The target is a PTS EIIA type-2 domain-containing protein: MEDKNIADYIKVETINLNLESKNKNAVIRELYNNLKQTNLIKDEEQGLNDIFKREDMGSTGIGKRIALPHAKTKAVDELMITFGISKNGISYNSVDDENVNIFFMFLCPENKTQEYLKVLARISRLIREDKFVNDLLKATSNQEILELIRKEEISS

The starting design is a 68-residue minibinder: MTPKEIVELAYERDKAALREINPKDKLYIVLQALIDAAAEVAEENPELKEELKKYIKELKKRVKKEEQ

Modelled complex:
């Protein structure tokens, strides 16, 4: 069996290319509400609280207009990712002090630390290429986002 | 043991999983893994939370400086 790719964790129906939120807390709630639609979150209050607890320790804005709001939480039984774009950008206290336009939000079961760290490493490799980041920002459909991510994972 | 040392020990536990990270991008991901470890310590030890946040703030400054 092949290892899972980042695209395999993404719940395509939760992708939102036009996030409406204007601040950090609001965008986290907006992204989380998209993940709630999967009905895979066993404890919706706990999952959201765990994301805020993690973000409070230090911003998940990793620079280059990208943030990775995430948590290890008892609220889920499998790792899952959603993706979102804020066209106007959001102040996120990112490591480079720039606004964030691209969000990968993920939830991970507490007992899957190695799977979680592999996801972080793979996202780091994907976003190294400015062209890939720019292509994500120009995408016009959820399926295009998945195709862009799959293509970049193969070539990286 | 200082909060810094506790976080670094937790990071050592996770280090093997980070082996495949591109060296150029390693600082951002190491920072996230250290913050994850600090969050776990703060959950179990609420009295250390503010000290750990201060430590993380200083780490972010160093990562930003090295990117310049």
């Amino acid at each position: 069996m092949e290892d899972k790719n980042i695209a395999d964790y993404i719940k395509v129906e939760t992708i939102n290319l036009n996030l409406e939120s204007k601040n950090k807390n609001a965008v986290i709630r907006e992204l989380y509400n998209n993940l709630k639609q999967t009905n895979l979150i066993k404890d919706e209050e706990q999952g959201l609280n765990d994301i805020f607890k993690r973000e409070d320790m230090g911003s998940t804005g990793i620079g280059k207009r990208i943030a990775l709001p995430h948590a290890k939480t008892k609220a889920v039984d499998e790792l899952m990712i959603t993706f979102g774009i804020s066209k106007n950008g959001i102040s996120y206290n990112s490591v480079d002090d720039e606004n964030v336009n691209i969000f990968f939000m993920f939830l991970c079961p507490e007992n899957k630390t190695q799977e979680y760290l592999k996801v972080l490493a793979r996202i780091s490799r994907l976003i190294r290429e400015d062209k890939f980041v720019n292509d994500l920002l120009k995408a016009t459909s959820n399926q295009e986002i998945l195709e862009l991510i799959r293509k970049e994972e193969i070539s990286s | 043991m200082t909060p810094k040392e506790i976080v670094e020990l937790a990071y050592e536990r996770d280090k093997a999983a980070l082996r495949e990270i591109n060296p150029k991008d390693k600082l951002y991901i190491v920072l996230q893994a250290l913050i994850d470890a600090a969050a776990e310590v703060a959950e179990e030890n609420p009295e250390l939370k503010e000290e750990l946040k201060k430590y993380i703030k200083e780490l972010k400054k160093r990562v930003k400086k090295e990117e310049q």

The site combines a hydrophobic patch (target Ile62, Leu117, Leu120 and Ala121) with Met57 and a polar cluster of Arg54, His70, Lys72 and Tyr116. The binder's helix 2 runs across it, with helix 1 beside target Leu117 and helix 3 reaching target Asp56 and Val95. All structures and outcomes here are computed, not measured. Each mutant is built on the best design so far, the incumbent, and replaces it only by improving on it.

For A38I+I56L, predicted binding shows a loss relative to the starting design. Binder position 38 in helix 2 only grazes target Met57 before and after, while Leu56 in helix 3 settles against it. Binder Ile35 loses target Gly58, so the changes may disturb local packing, though neither can be blamed alone.

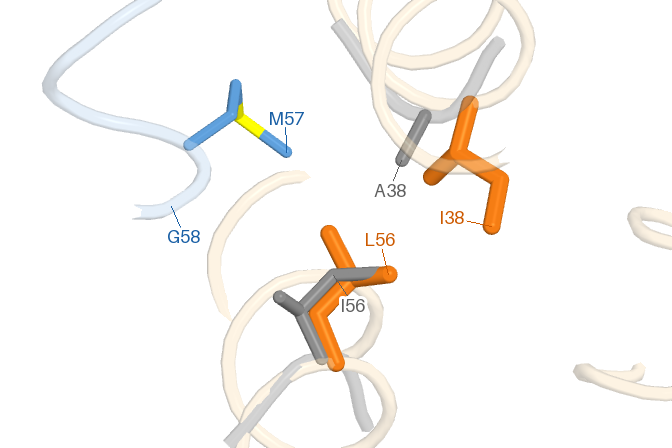
A38I+I56L near target Met57 and Gly58, with old side chains gray, new ones orange and target residues blue. Each close-up shows one of several predicted models, with close polar atoms joined by dashes; the description keeps to bonds found in a majority of the models.

The affinity forecast for K24G+Y28S is an improvement, making this mutant the incumbent. In helix 2, Tyr28 rested on target Val95, whereas Ser28 lies against target Ile62 and hydrogen-bonds to its backbone. Gly24, in the binder's loop, merely brushes target Arg128. Binder Ile29 and Gln32 also gain packing, suggesting that helix 2 seats more closely, but the credit belongs to the pair.

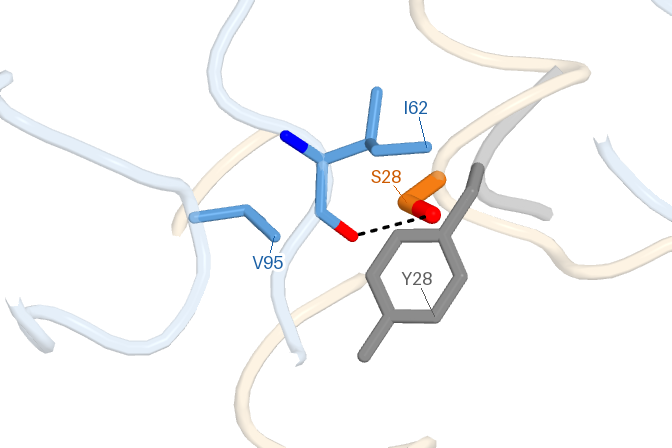
Y28S with target Ile62 and Val95.

The I29A+I35Y mutant is predicted to bind far worse. In helix 2, Ile29 covered target Ile62, Leu120 and Ser124, while Ile35 lay against target Arg54, Met57 and Gly58. The mutant cannot be placed reliably. Alanine may leave a cavity, tyrosine may crowd its neighbors, or both.

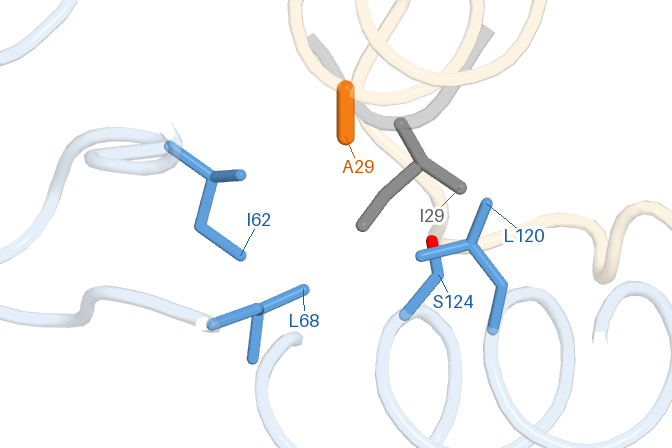
I29A laid onto the earlier pose, with target Ile62, Leu68, Leu120 and Ser124.

With D14V+K26P in place, the binder is expected to match the incumbent. Position 14 in helix 1 loses its faint contact with target Thr113 and Leu117. In the loop, Pro26 gives up lysine's hydrogen bond to the target Ile62 backbone. Salt bridges gained by binder Glu40 and Glu43 may compensate.

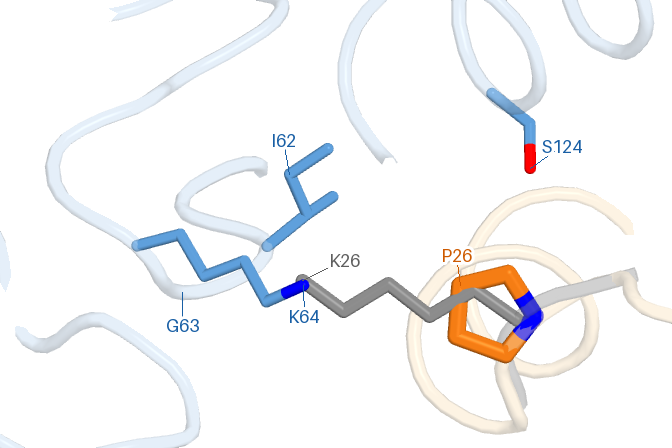
K26P with target Ile62, Gly63, Lys64 and Ser124.

K60R is predicted to be neutral for binding. Lys60 in helix 3 hydrogen-bonds to target Asn93 and leans on Val95. Arginine keeps the bonds and adds one to the target Ser94 backbone, but loses the packing, apparently an even trade.

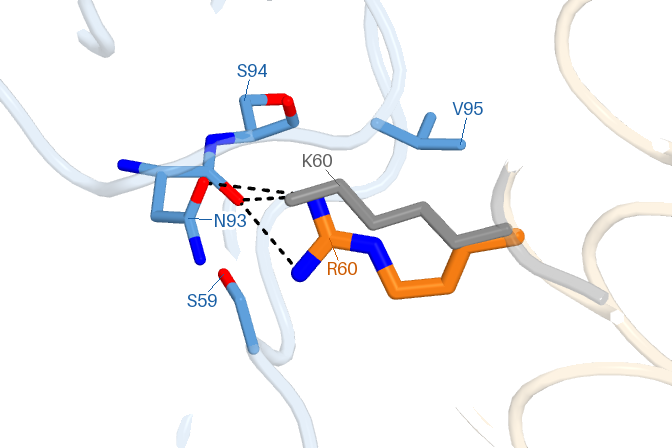
K60R with target Ser59, Asn93, Ser94 and Val95.

For I29R, computed binding shows a large loss, and no dependable pose emerges. Binder Ile29 sat against target Ile62, Leu120 and Ser124. Arginine would bring a charge into this mostly nonpolar patch, probably shedding water without finding a partner to repay the cost.

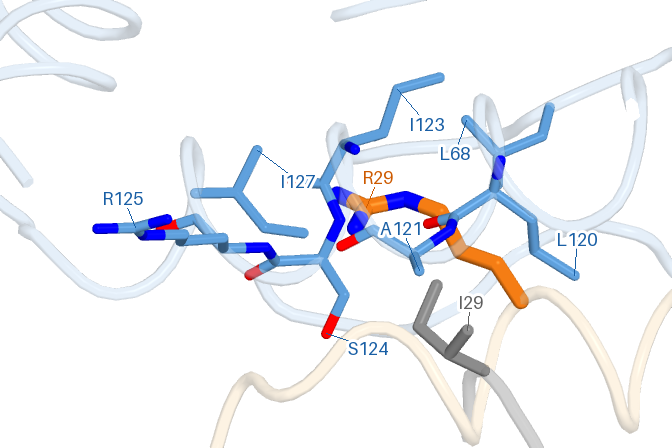
I29R laid onto the earlier pose, with target residues including Leu68, Leu120, Ile123 and Ser124.

The affinity prediction for E20K+A38V is a steep decline. Glu20 in helix 1 lay against target Lys118, but Lys20 finds no lasting contact, perhaps because like charges repel. The binder shifts, so that its Val38 skims target Leu117 instead of Met57 and its Leu18 loses Leu117. Either mutation could contribute.

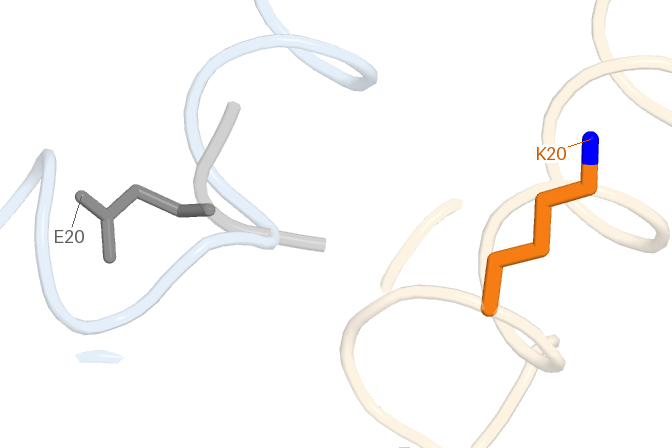
E20K with the old binder laid onto the new pose and no target residue close enough to draw.

The D25V mutant is predicted to bind far better and becomes the incumbent. Asp25 in the binder's loop formed a salt bridge with target Arg128, whereas valine rests on target Ser124. Nearby, binder Ile21 and Asn22 gain hydrogen bonds to target Arg125 and Ala121, respectively. Exposed salt bridges are often worth little, and exchanging this one plausibly lets the loop fit the target helix more snugly.

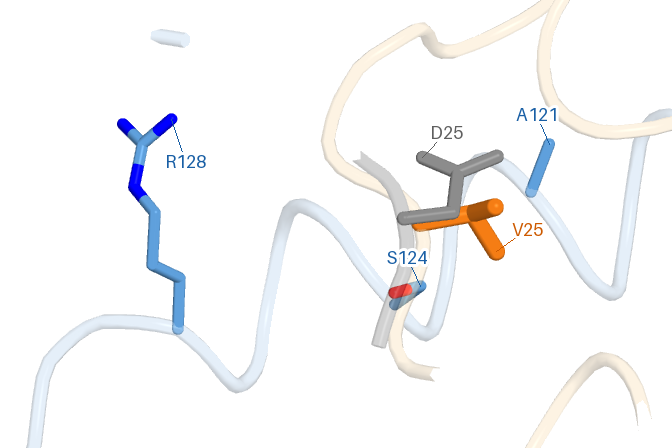
D25V with target Ala121, Ser124 and Arg128.

With I29Q+K49L in place, the binder is expected to fall far short of the incumbent, and its pose is uncertain. Gln29 would put a polar amide against target Ile62 and Leu120, while Leu49 in helix 3 cannot keep lysine's salt bridge to target Asp56. The first change echoes I29R, but both may matter.

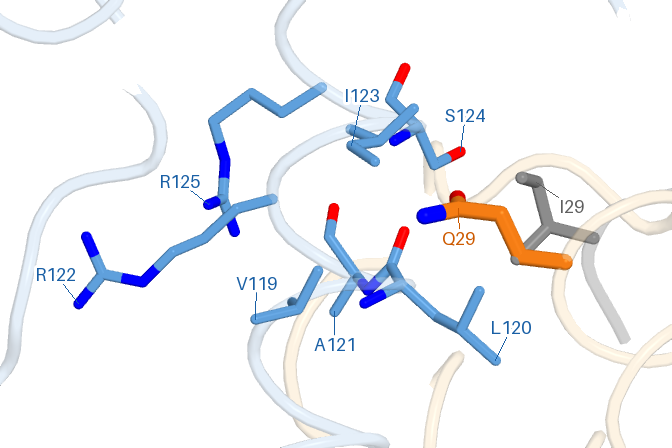
I29Q laid onto the earlier pose, with target residues Val119 through Arg125.

K26R+E40L is modelled as neutral for binding. Like lysine, binder Arg26 contacts target Ile127 and keeps a backbone hydrogen bond with Ser124, though it also approaches the target's positive Lys64. Leu40 in helix 2 gives up the salt bridge to target Lys72, which therefore seems dispensable in this combination.

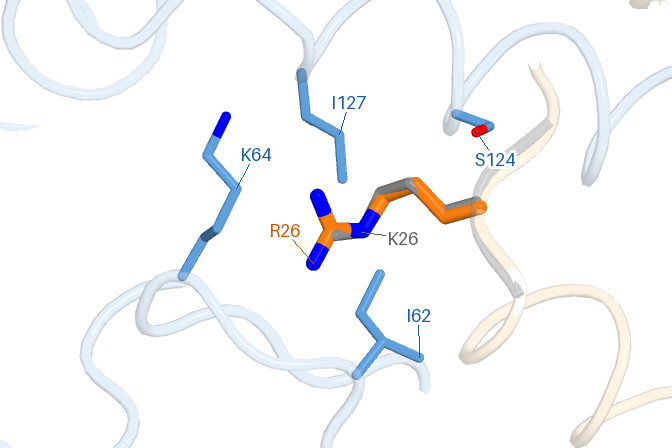
K26R with target Ile62, Lys64, Ser124 and Ile127.

For A33E, the predicted result is a loss of binding. Ala33 in helix 2 scarcely reaches target Leu117 and Leu120. Glutamate does pack against Leu117, but a carboxylate beside leucines probably costs more than the contact earns.

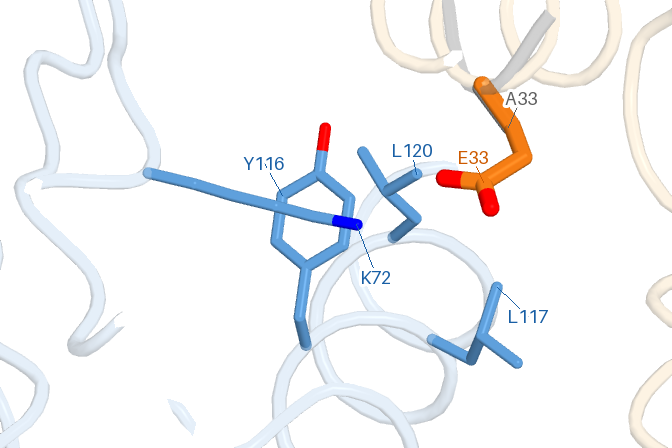
A33E with target Lys72, Tyr116, Leu117 and Leu120.

Computed affinity for N22F shows no real departure from the incumbent. Asn22 in the binder's loop hydrogen-bonds to the target Ala121 backbone, while phenylalanine spreads over target Ser124, Arg125 and Arg128. The new packing may just offset the loss of that bond and of the one from binder Ile21 to target Arg125.

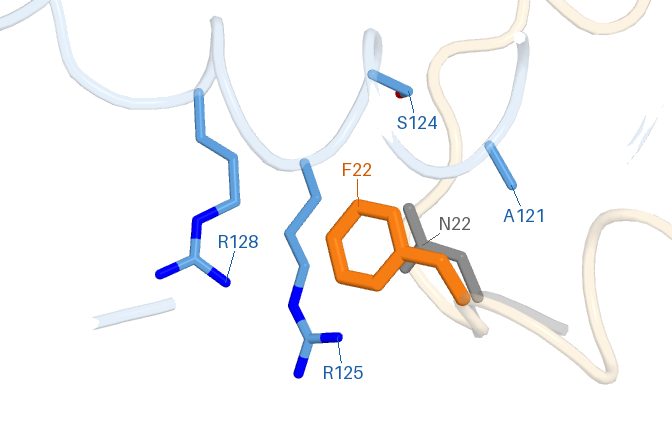
N22F with target Ala121, Ser124, Arg125 and Arg128.

The A39I mutant is predicted to bind worse. Ala39 in helix 2 sits on target Met57, and isoleucine additionally reaches target Lys53 and Arg54. Contacts rearrange as far away as binder Ile21 and Asn22, suggesting that the branched side chain nudges a helix that already fits closely.

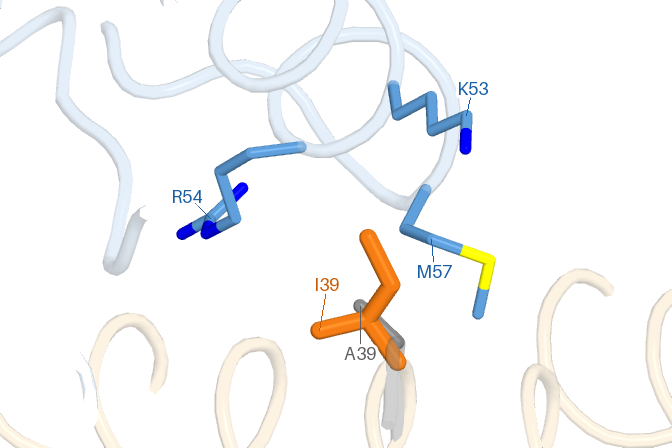
A39I with target Lys53, Arg54 and Met57.

With I21L+I29F in place, the binder appears to equal the incumbent in modelled affinity. Leu21 in helix 1 preserves isoleucine's contacts with target Leu117, Lys118 and Ala121. Binder Phe29 keeps the old partners and extends to target Leu68, Ile123 and Ile127. The patch seems to accept a larger hydrophobic group, though the pair brings no net benefit.

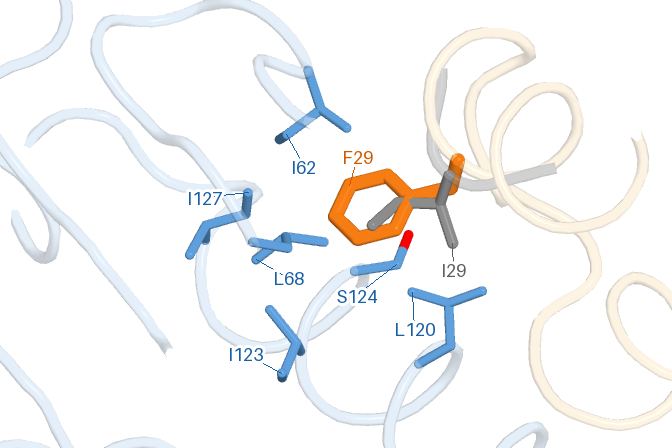
I29F with target Ile62, Leu68, Leu120, Ile123, Ser124 and Ile127.

A33F+A38I is expected to be neutral for binding. Binder Phe33 lies across target Thr113, Tyr116, Leu117 and Leu120, while Ile38 still hardly meets target Met57. Packing lost at binder Val25 and Ile35 may cancel any gain. Set beside A33E, this suggests that position 33 tolerates bulk better than negative charge.

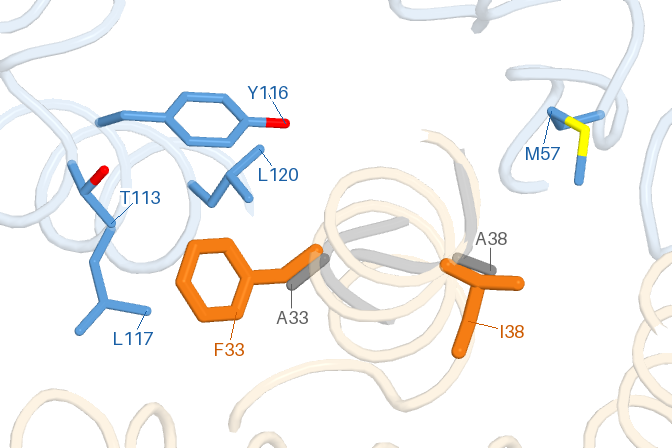
A33F+A38I with target Met57, Thr113, Tyr116, Leu117 and Leu120.

For L18N, modelled binding falls below the incumbent's. Leu18 in helix 1 covers target Leu117 and Ala121, whereas asparagine makes no stable contact. Binder Ile21 also loses much of its hold, so the leucine probably helps anchor this end of the helix.

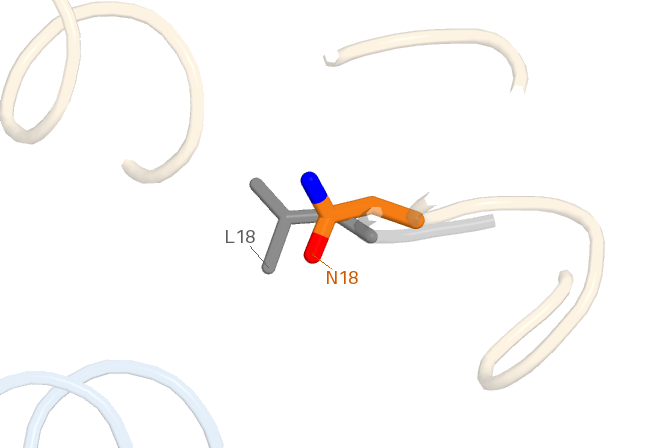
L18N with the old binder laid onto the new pose and no target residue close enough to draw.

The affinity forecast for D14A is an improvement, and the mutation is kept. Neither Asp14 nor Ala14 in helix 1 touches the target consistently, so contacts do not explain the result. Alanine's greater preference for helices is one possible reason.

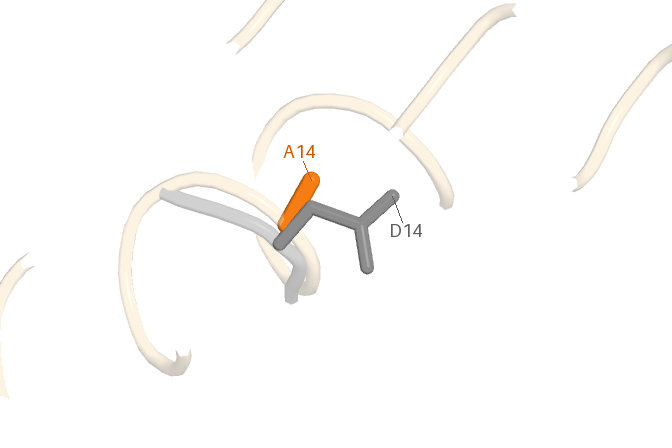
D14A, with no target residue close enough to draw.

The best design overall carries D14A+K24G+D25V+Y28S and is predicted to bind far better than the start, with a confidently modelled interface: MTPKEIVELAYERAKAALREINPGVKLSIVLQALIDAAAEVAEENPELKEELKKYIKELKKRVKKEEQ

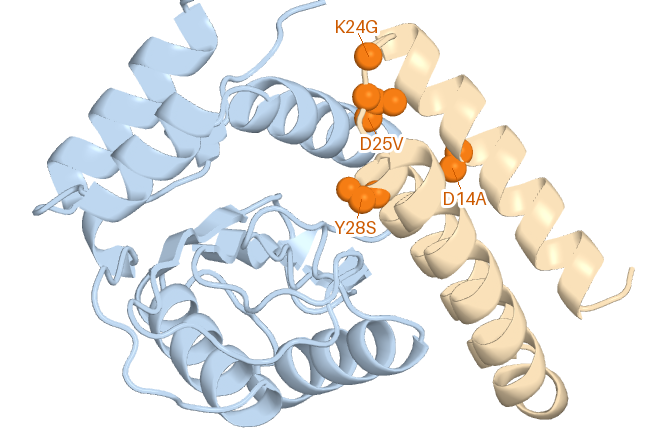
The final complex, with the target pale blue, the binder pale orange and side chains that differ from the start as orange spheres.

The predictions favor a binder that meets the target's nonpolar patch with hydrophobic side chains: isoleucine or possibly phenylalanine at 29, leucine at 18, and isoleucine or leucine at 21. Around the binder's loop they prefer valine to aspartate at 25, and Gly24 together with Ser28. Small alanines are favored at binder positions 14 and 39.

The modelled polar contacts come from binder Gln32 and Asp36 at target Arg54, with Asp36 also bonding to target His70 and Tyr116, though neither binder position is varied here. Binder Lys49 and Lys53 pair with target Asp56, and either lysine or arginine at 60 serves target Asn93. The predictions argue against arginine at binder position 29, and probably small or polar residues there, as well as glutamate at 33, asparagine at 18 and branched bulk at 39. Extra contact alone does not reliably improve predicted binding.